Substitutions in a minibinder against a VapC family toxin

The starting design was a 65-residue minibinder that lay with two helices against its target, a type II toxin-antitoxin system VapC family toxin from Pleomorphomonadaceae. All structures and binding effects described here were predicted by computer, not measured in a laboratory.

Target sequence: MRLVADCSIVTALCLGEDAPQFRASIDAFRAVMMTATVFVPSLWPTELANAIVNAERRHRVEPSDRERLVEDGFAMSPVVEEALDRDGLLRLMALATRHGLTVYDALYVDLALRTGSVLASLDGAMLRAARKEGIAVLGDPA

Starting binder sequence: GKEEKEAKKKAIIKEFTEIFNNASAEINEMIKEAAGDSKELKELKEYLKIVEKNFKMLIAVTKRH

The predicted pose of the binder on its target:
Amino acid sequence: MRLVADCSIVTALCLGEDAPQFRASIDAFRAVMMTATVFVPSLWPTELANAIVNAERRHRVEPSDRERLVEDGFAMSPVVEEALDRDGLLRLMALATRHGLTVYDALYVDLALRTGSVLASLDGAMLRAARKEGIAVLGDPA
Amino acid sequence: GKEEKEAKKKAIIKEFTEIFNNASAEINEMIKEAAGDSKELKELKEYLKIVEKNFKMLIAVTKRH
Repeated sequence: MRLVADCSIVTALCLGEDAPQFRASIDAFRAVMMTATVFVPSLWPTELANAIVNAERRHRVEPSDRERLVEDGFAMSPVVEEALDRDGLLRLMALATRHGLTVYDALYVDLALRTGSVLASLDGAMLRAARKEGIAVLGDPA
Repeated sequence: GKEEKEAKKKAIIKEFTEIFNNASAEINEMIKEAAGDSKELKELKEYLKIVEKNFKMLIAVTKRH
């Protein structure tokens, strides 16, 4: 299975998130992640670092957990895409504008389209855009 | 309660172990069949390492929470 995963679902898995509204998505990710081929955009390592720092600010993790959480994220061995060229950026901007997304969230939707991947995320705006584009969302009913 | 939560953890760990054992067995069969194709063999061994890392991470996360 080809999978695009953002930092929201990766950190949710690593931090043991069990909120009911996210359970279907997290359970589906847990079930497929071991053997999936995971693709992420070039910004993903920086976004992972930001997600961990924000979790620490919210007292969900201790400073001593930073290195382990980075290692957990990279344990997936994601295929990190190269930075987009000029034409790729223009395509990304059009996608972001069409769905009212940030360009950072649009990176994941764009990558899922280009790789034919299922999208794994907890971000509602990203998931709504993915569904409108015909991208399969992990945890959605078949 | 506590007993139900520990039973769920144990069931989840058992599920991951079954997934890992099945995947590992399939990859090892592919490695045997790839004998003489050094590129495919390298790719399969790298994939097995990824699956092993993911398995260990999932087990560790499950035990922590």

The binder's first helix placed F16, I19 and F20 against target M34. Its second helix ran from target T35 and S77, past M33, M34 and A75, to R68 and D72, and the binder's last residue reached target C14 to G16. Each variant was made from the best design so far and compared with it, and only improvements were carried forward. All substitutions were in the binder.

Variant 1. V51I+R64M changed two sites in the second helix. V51 had touched target M34 and T35, while R64 formed a salt bridge with target D72 and lay against the like-charged R68. The starting design was predicted to outperform this variant by far. No reliable binding arrangement emerged. Methionine cannot form the salt bridge and isoleucine may have crowded its site, but the two effects could not be separated.

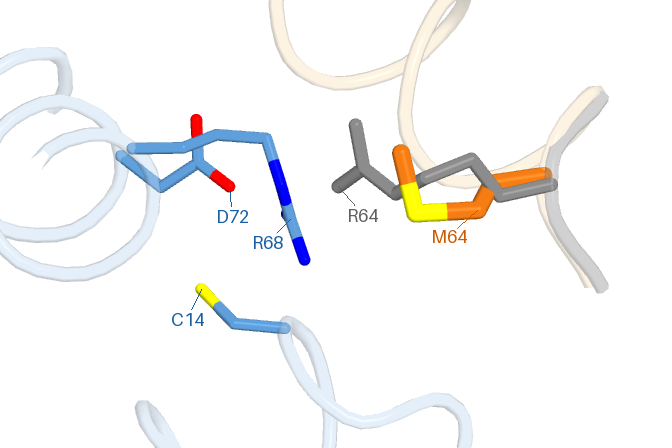
R64M beside target C14, R68 and D72, with the old side chain gray, the new one orange and target residues blue, as in all the close-ups. Each close-up shows one of several predicted models, with close polar atoms joined by dashes; only those that persist from model to model count as bonds in the text.

Variant 2. Y47R replaced a second-helix tyrosine that was hydrogen-bonded to the backbone of target T35. Predicted binding was much weaker, and the binder could not be placed with confidence. Arginine also donates hydrogen bonds, but its flexible, charged chain was probably a poor stand-in for a rigid ring holding a hydroxyl in position.

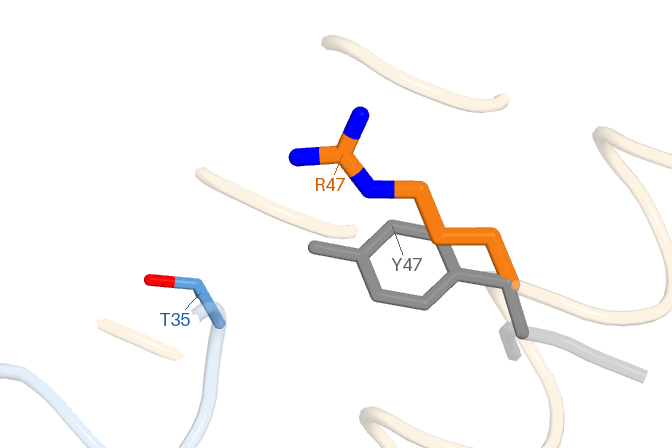
Y47R beside target T35.

Variant 3. I50P altered the second-helix residue resting on target S77. Computed binding came out weaker than for the starting design. The position of the binder became uncertain. Proline lacks the backbone NH needed for helical hydrogen bonding, so it may have distorted the helix.

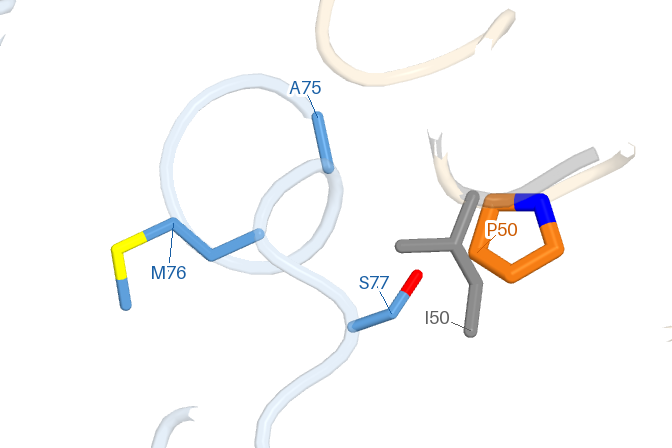
I50P near target A75, M76 and S77.

Variant 4. V51L enlarged the valine lying against target M34 and T35. Of the two designs, the starting one was the better predicted binder. L51 kept M34 but lost T35, binder N54 lost its hydrogen bonds to the backbone of target M34 and M76, and binder K8 came near the like-charged target R23. The longer side chain seems to have shifted the helix enough to disturb the polar contacts one turn away.

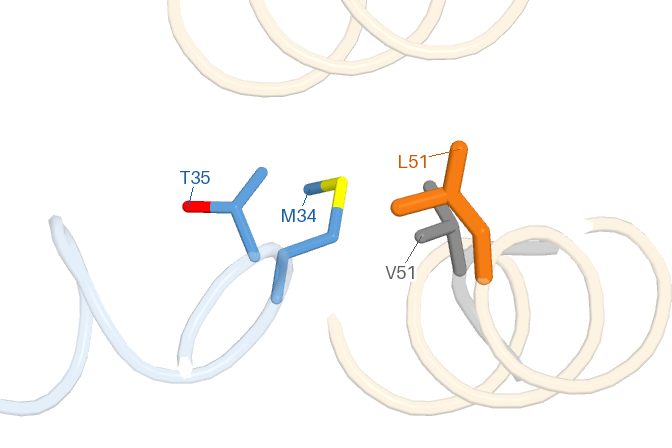
V51L beside target M34 and T35.

Variant 5. F55Y+H65N changed a second-helix phenylalanine touching target M34 and the terminal histidine, which was hydrogen-bonded to the backbone of target C14 and touched L15 and G16. The variant was predicted to outperform the starting design and became the best design so far. Y55 still met M34, and N65 kept the hydrogen bond and G16 but let go of L15. These contacts did not explain the gain, and neither substitution could be credited alone.

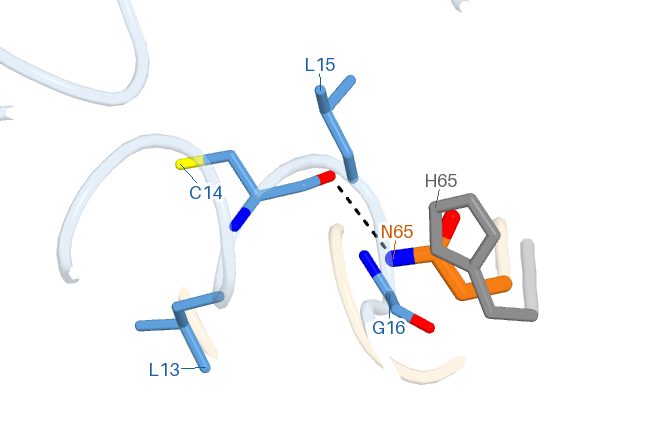
H65N beside target L13, C14, L15 and G16.

Variant 6. L58Y put an aromatic ring in place of a second-helix leucine that sat against target M33 and M34. Modelled binding was much weaker, with no dependable placement on the target. The space beside the methionines probably suited a compact, nonpolar side chain and could not take a long ring tipped with a hydroxyl.

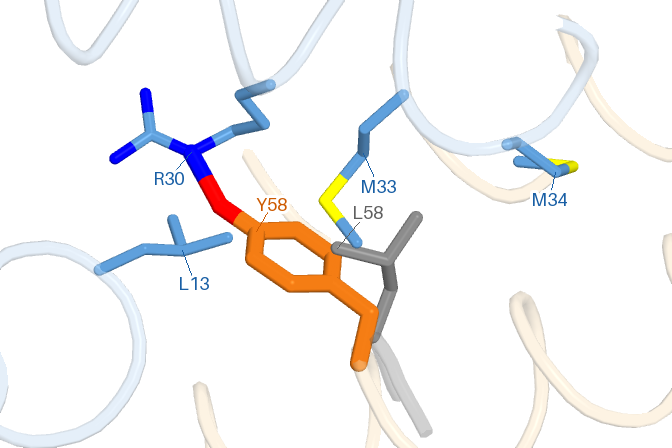
L58Y among target L13, R30, M33 and M34.

Variant 7. I50V+V61L shortened the residue on target S77 and lengthened the one on target C14, both in the second helix. Predicted binding came out weaker than for the best design so far. Both contacts survived, L61 also reached target L13, and binder M57 gained target M76. The added contacts thus brought no net benefit, and the cause of the loss remained unclear.

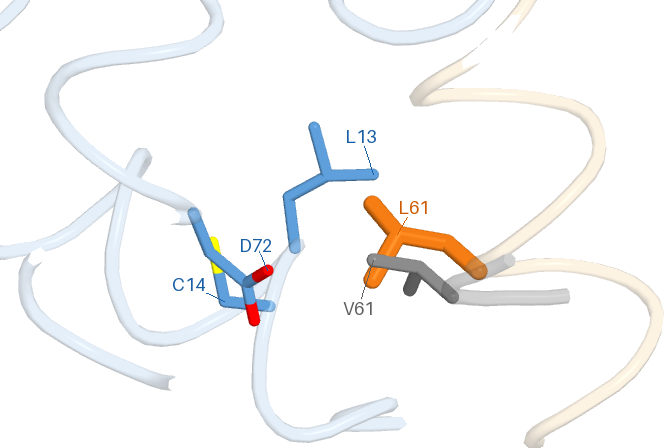
V61L near target L13, C14 and D72.

Variant 8. I19V trimmed a methyl group from a first-helix residue touching target M34. Neither this variant nor the best design so far was clearly the better predicted binder, so I19 stayed. Valine still reached M34, suggesting that the extra carbon contributed little.

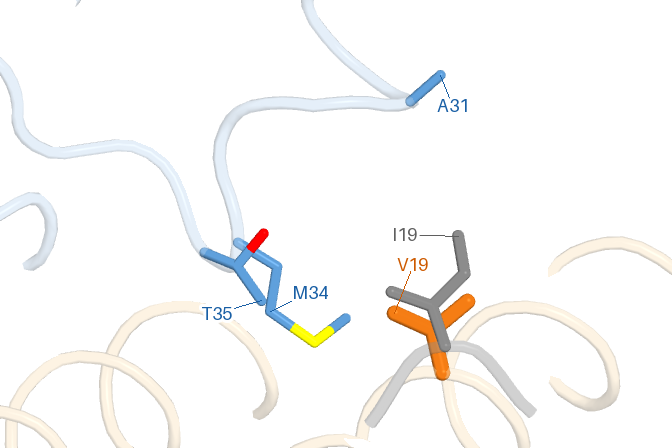
I19V near target A31, M34 and T35.

Variant 9. N54R replaced the second-helix asparagine that, in the best design so far, touched target M34 and was hydrogen-bonded to the backbone of M33 and M34. The variant was predicted to outperform that design by a wide margin, and R54 was carried forward. Arginine bonded to the backbone of target M33, M34, A36 and M76 and lay against all of these except A36, although binder V51 lost touch with target T35. Two target helices end in this region, and helix ends tend to expose carbonyl oxygens. A long, positively charged hydrogen-bond donor could plausibly bridge them while its aliphatic stem rested among the methionines.

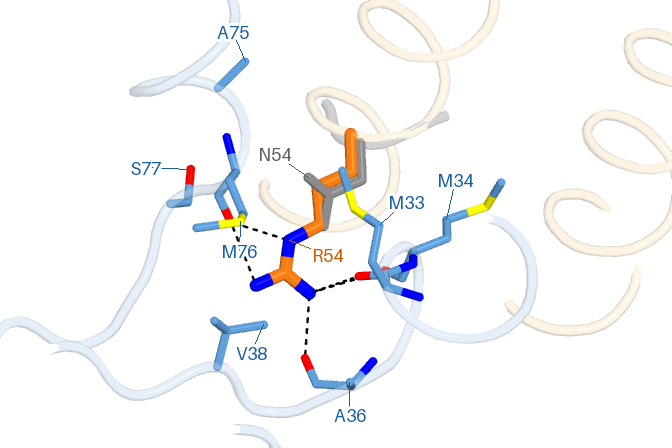
N54R with target M33, M34, A36, V38, A75, M76 and S77.

Variant 10. F20L removed a first-helix aromatic ring that lay against target M34. Binding was expected to be much weaker. L20 made no lasting contact with the target, and binder F16 and I19 also lost M34. Binder A23 met M34 instead, binder Y55 gained target M33, and the hydrogen bond from binder Y47 moved from target T35 to M34. The large ring apparently helped to seat the whole first helix.

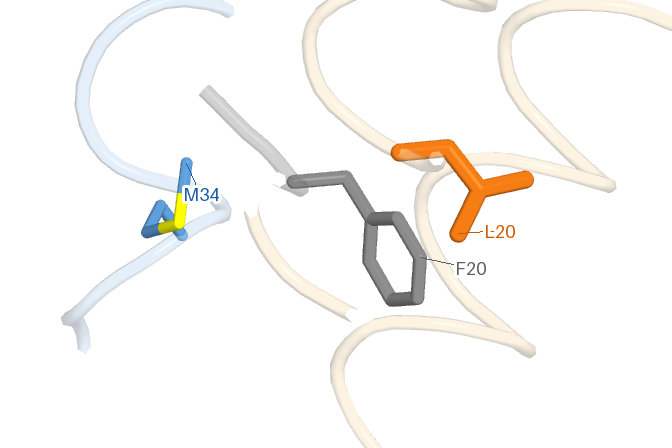
F20L beside target M34.

Variant 11. I19L exchanged the isoleucine on target M34 for its isomer. Computed binding came out about equal to that of the best design so far, and the substitution was not kept. Leucine preserved the contact, so the branching of this side chain seemed to matter little.

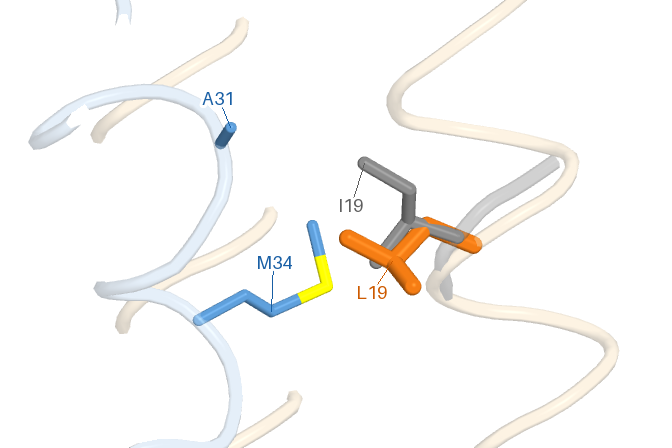
I19L near target A31 and M34.

Variant 12. Y55K+R64K replaced the tyrosine on target M34 and the arginine paired with target D72. Of the two designs, the best so far remained the better predicted binder. K55 still touched M34, while K64 lost the salt bridge yet stayed beside the like-charged target R68. Keeping the repulsion without the attraction may have been costly, but so may exchanging a ring for a charge next to a methionine.

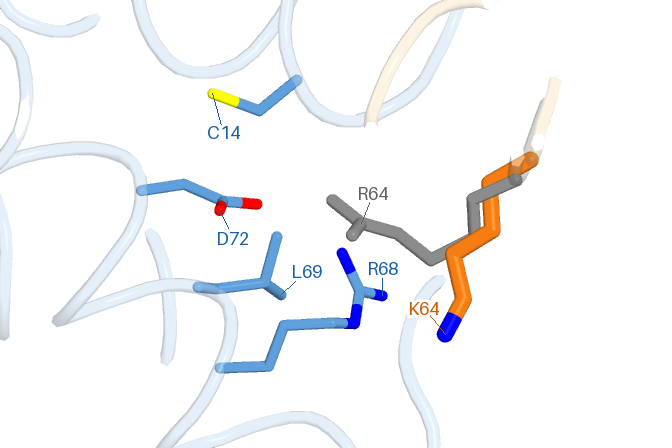
R64K near target C14, R68, L69 and D72.

Variant 13. M57D put an acid in place of the second-helix methionine that spanned target M33, D72 and A75. The best design so far was predicted to outperform it. D57 retained only A75, while binder K53 lost target A75 and binder R54 no longer rested against target M33. Aspartate was probably too short and polar to cover this patch, and its charge would be unwelcome near D72.

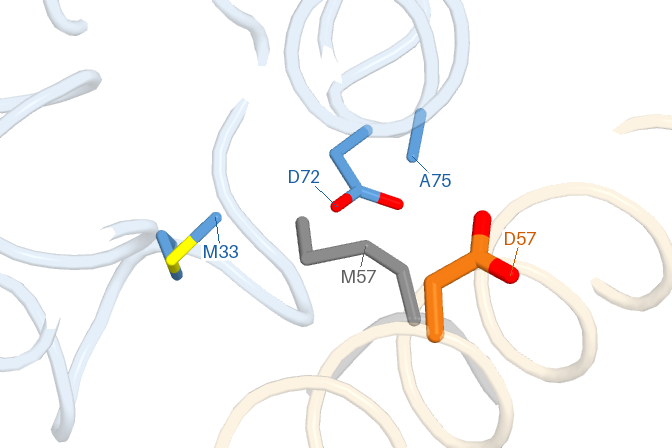
M57D near target M33, D72 and A75.

Variant 14. R54V placed a small, branched side chain where arginine had bonded to the backbone of target M33, M34, A36 and M76. Predicted binding was much weaker, and no trustworthy complex was obtained. The valine side chain cannot form hydrogen bonds, so it presumably left those backbone groups without a partner.

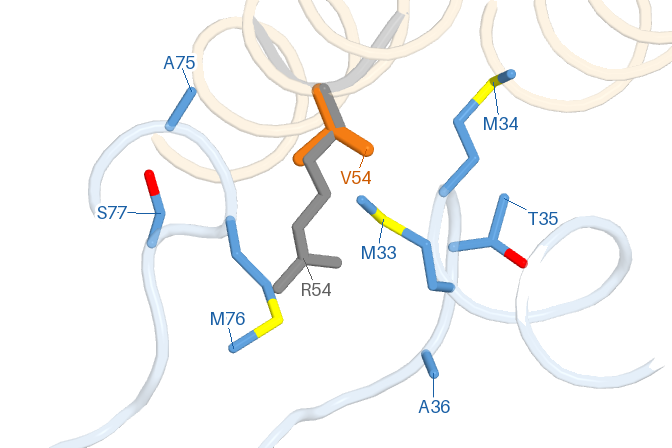
R54V, laid onto the earlier design's pose, with target M33 to A36 and A75 to S77.

Variant 15. R54L+N65I made both the same arginine and the terminal asparagine hydrophobic. N65 had bonded to the backbone of target C14 and touched G16. Modelled binding came out far weaker than for the best design so far, and the binder's placement was unreliable. Given the result with valine, losing R54 was probably enough, and the effect of N65I remained unknown.

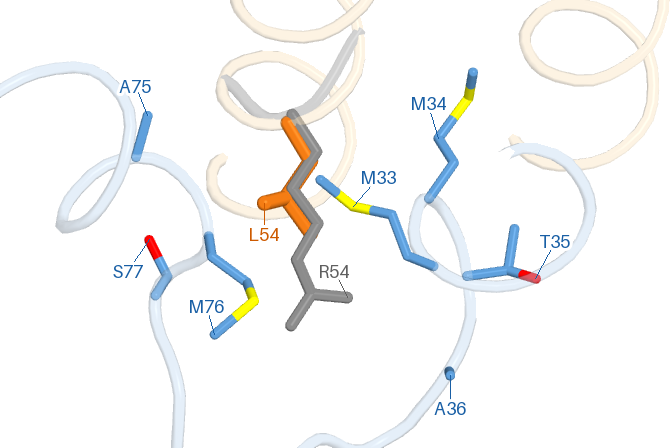
R54L, laid onto the earlier design's pose, with target M33 to A36 and A75 to S77.

Variant 16. I19A+Y55W shrank one residue touching target M34 and enlarged another. Neither the variant nor the best design so far had a clear predicted advantage, and the pair was not kept. Both A19 and W55 still met M34. The two sites may have been tolerant of size, although opposing effects could have cancelled.

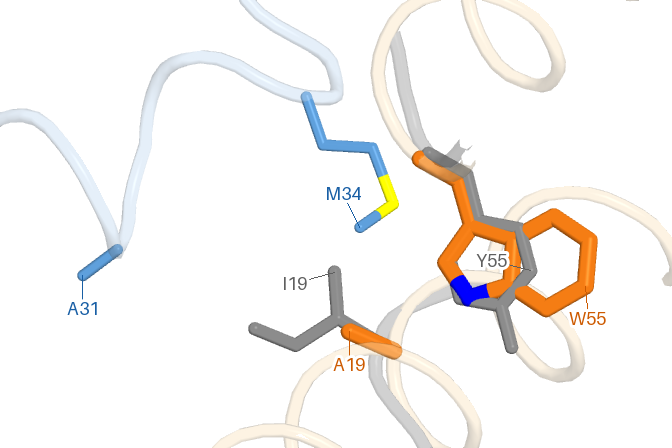
I19A+Y55W near target A31 and M34.

Variant 17. R54Q replaced the arginine bridging the target backbone at M33, M34, A36 and M76 with a neutral amide. The best design so far was predicted to be much the better binder. Q54 touched and bonded to M76 alone. Binder Y47 also lost its hydrogen bond to target T35, and binder V51 lost target M34. Like the original asparagine, glutamine apparently lacked the reach, charge and array of donors to serve the whole site.

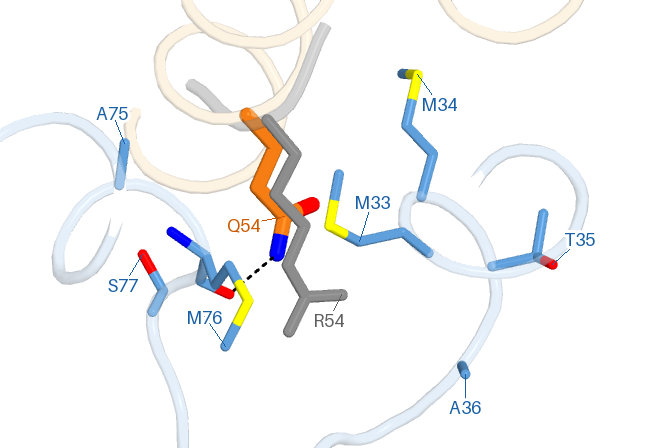
R54Q with target M33 to A36 and A75 to S77.

Variant 18. F16L replaced the first-helix phenylalanine lying against target R30 and M34. Predicted binding was stronger, and the substitution was kept. L16 held both contacts, and binder K8 came near the like-charged target R23. Leucine may have fitted more comfortably than the ring, but the contacts offered no clear explanation.

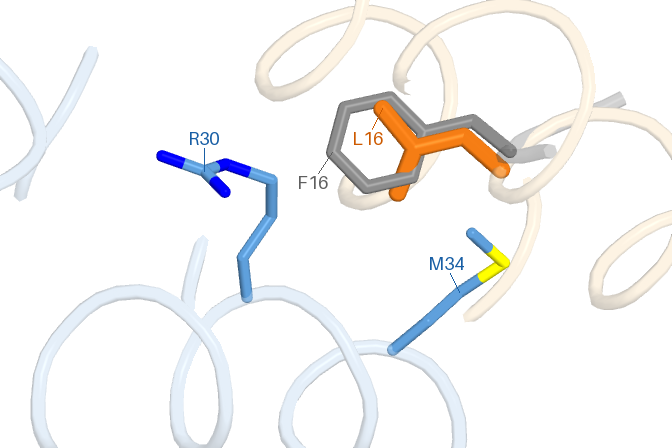
F16L beside target R30 and M34.

The best design overall carried F16L+N54R+F55Y+H65N. It was predicted to bind far better than the starting design, and its interface was modelled with confidence.

Final binder sequence: GKEEKEAKKKAIIKELTEIFNNASAEINEMIKEAAGDSKELKELKEYLKIVEKRYKMLIAVTKRN

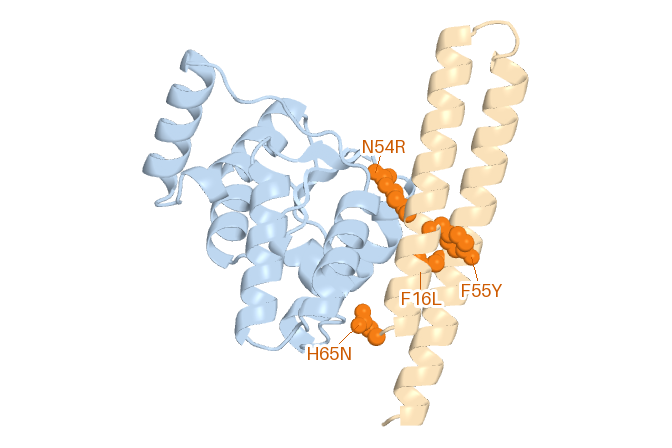
The final complex, with the target pale blue, the binder pale orange and the side chains that differ from the start as orange spheres.

The predictions favored a binder that surrounded target M34 with nonpolar and aromatic side chains and supplied hydrogen bonds to the nearby backbone. Arginine at binder position 54 gave the largest gain, linking target M33, M34, A36 and M76, and neither amides nor hydrophobic residues came close. Around it, the binder did best with phenylalanine at 20, tyrosine at 47, valine at 51, methionine at 57 and leucine at 58, and leucine was preferred to phenylalanine at 16. Position 19 accepted several aliphatic side chains. An aromatic residue at 55, arginine at 64 facing target D72 and asparagine at 65 by target C14 were also favored, though these sites were changed only in pairs.

The predictions argued against extra bulk at binder positions 51 and 58, a smaller residue at 20, proline at 50, arginine at 47 and an acid at 57. Above all, they favored keeping the arginine at 54 and the close packing around target M34.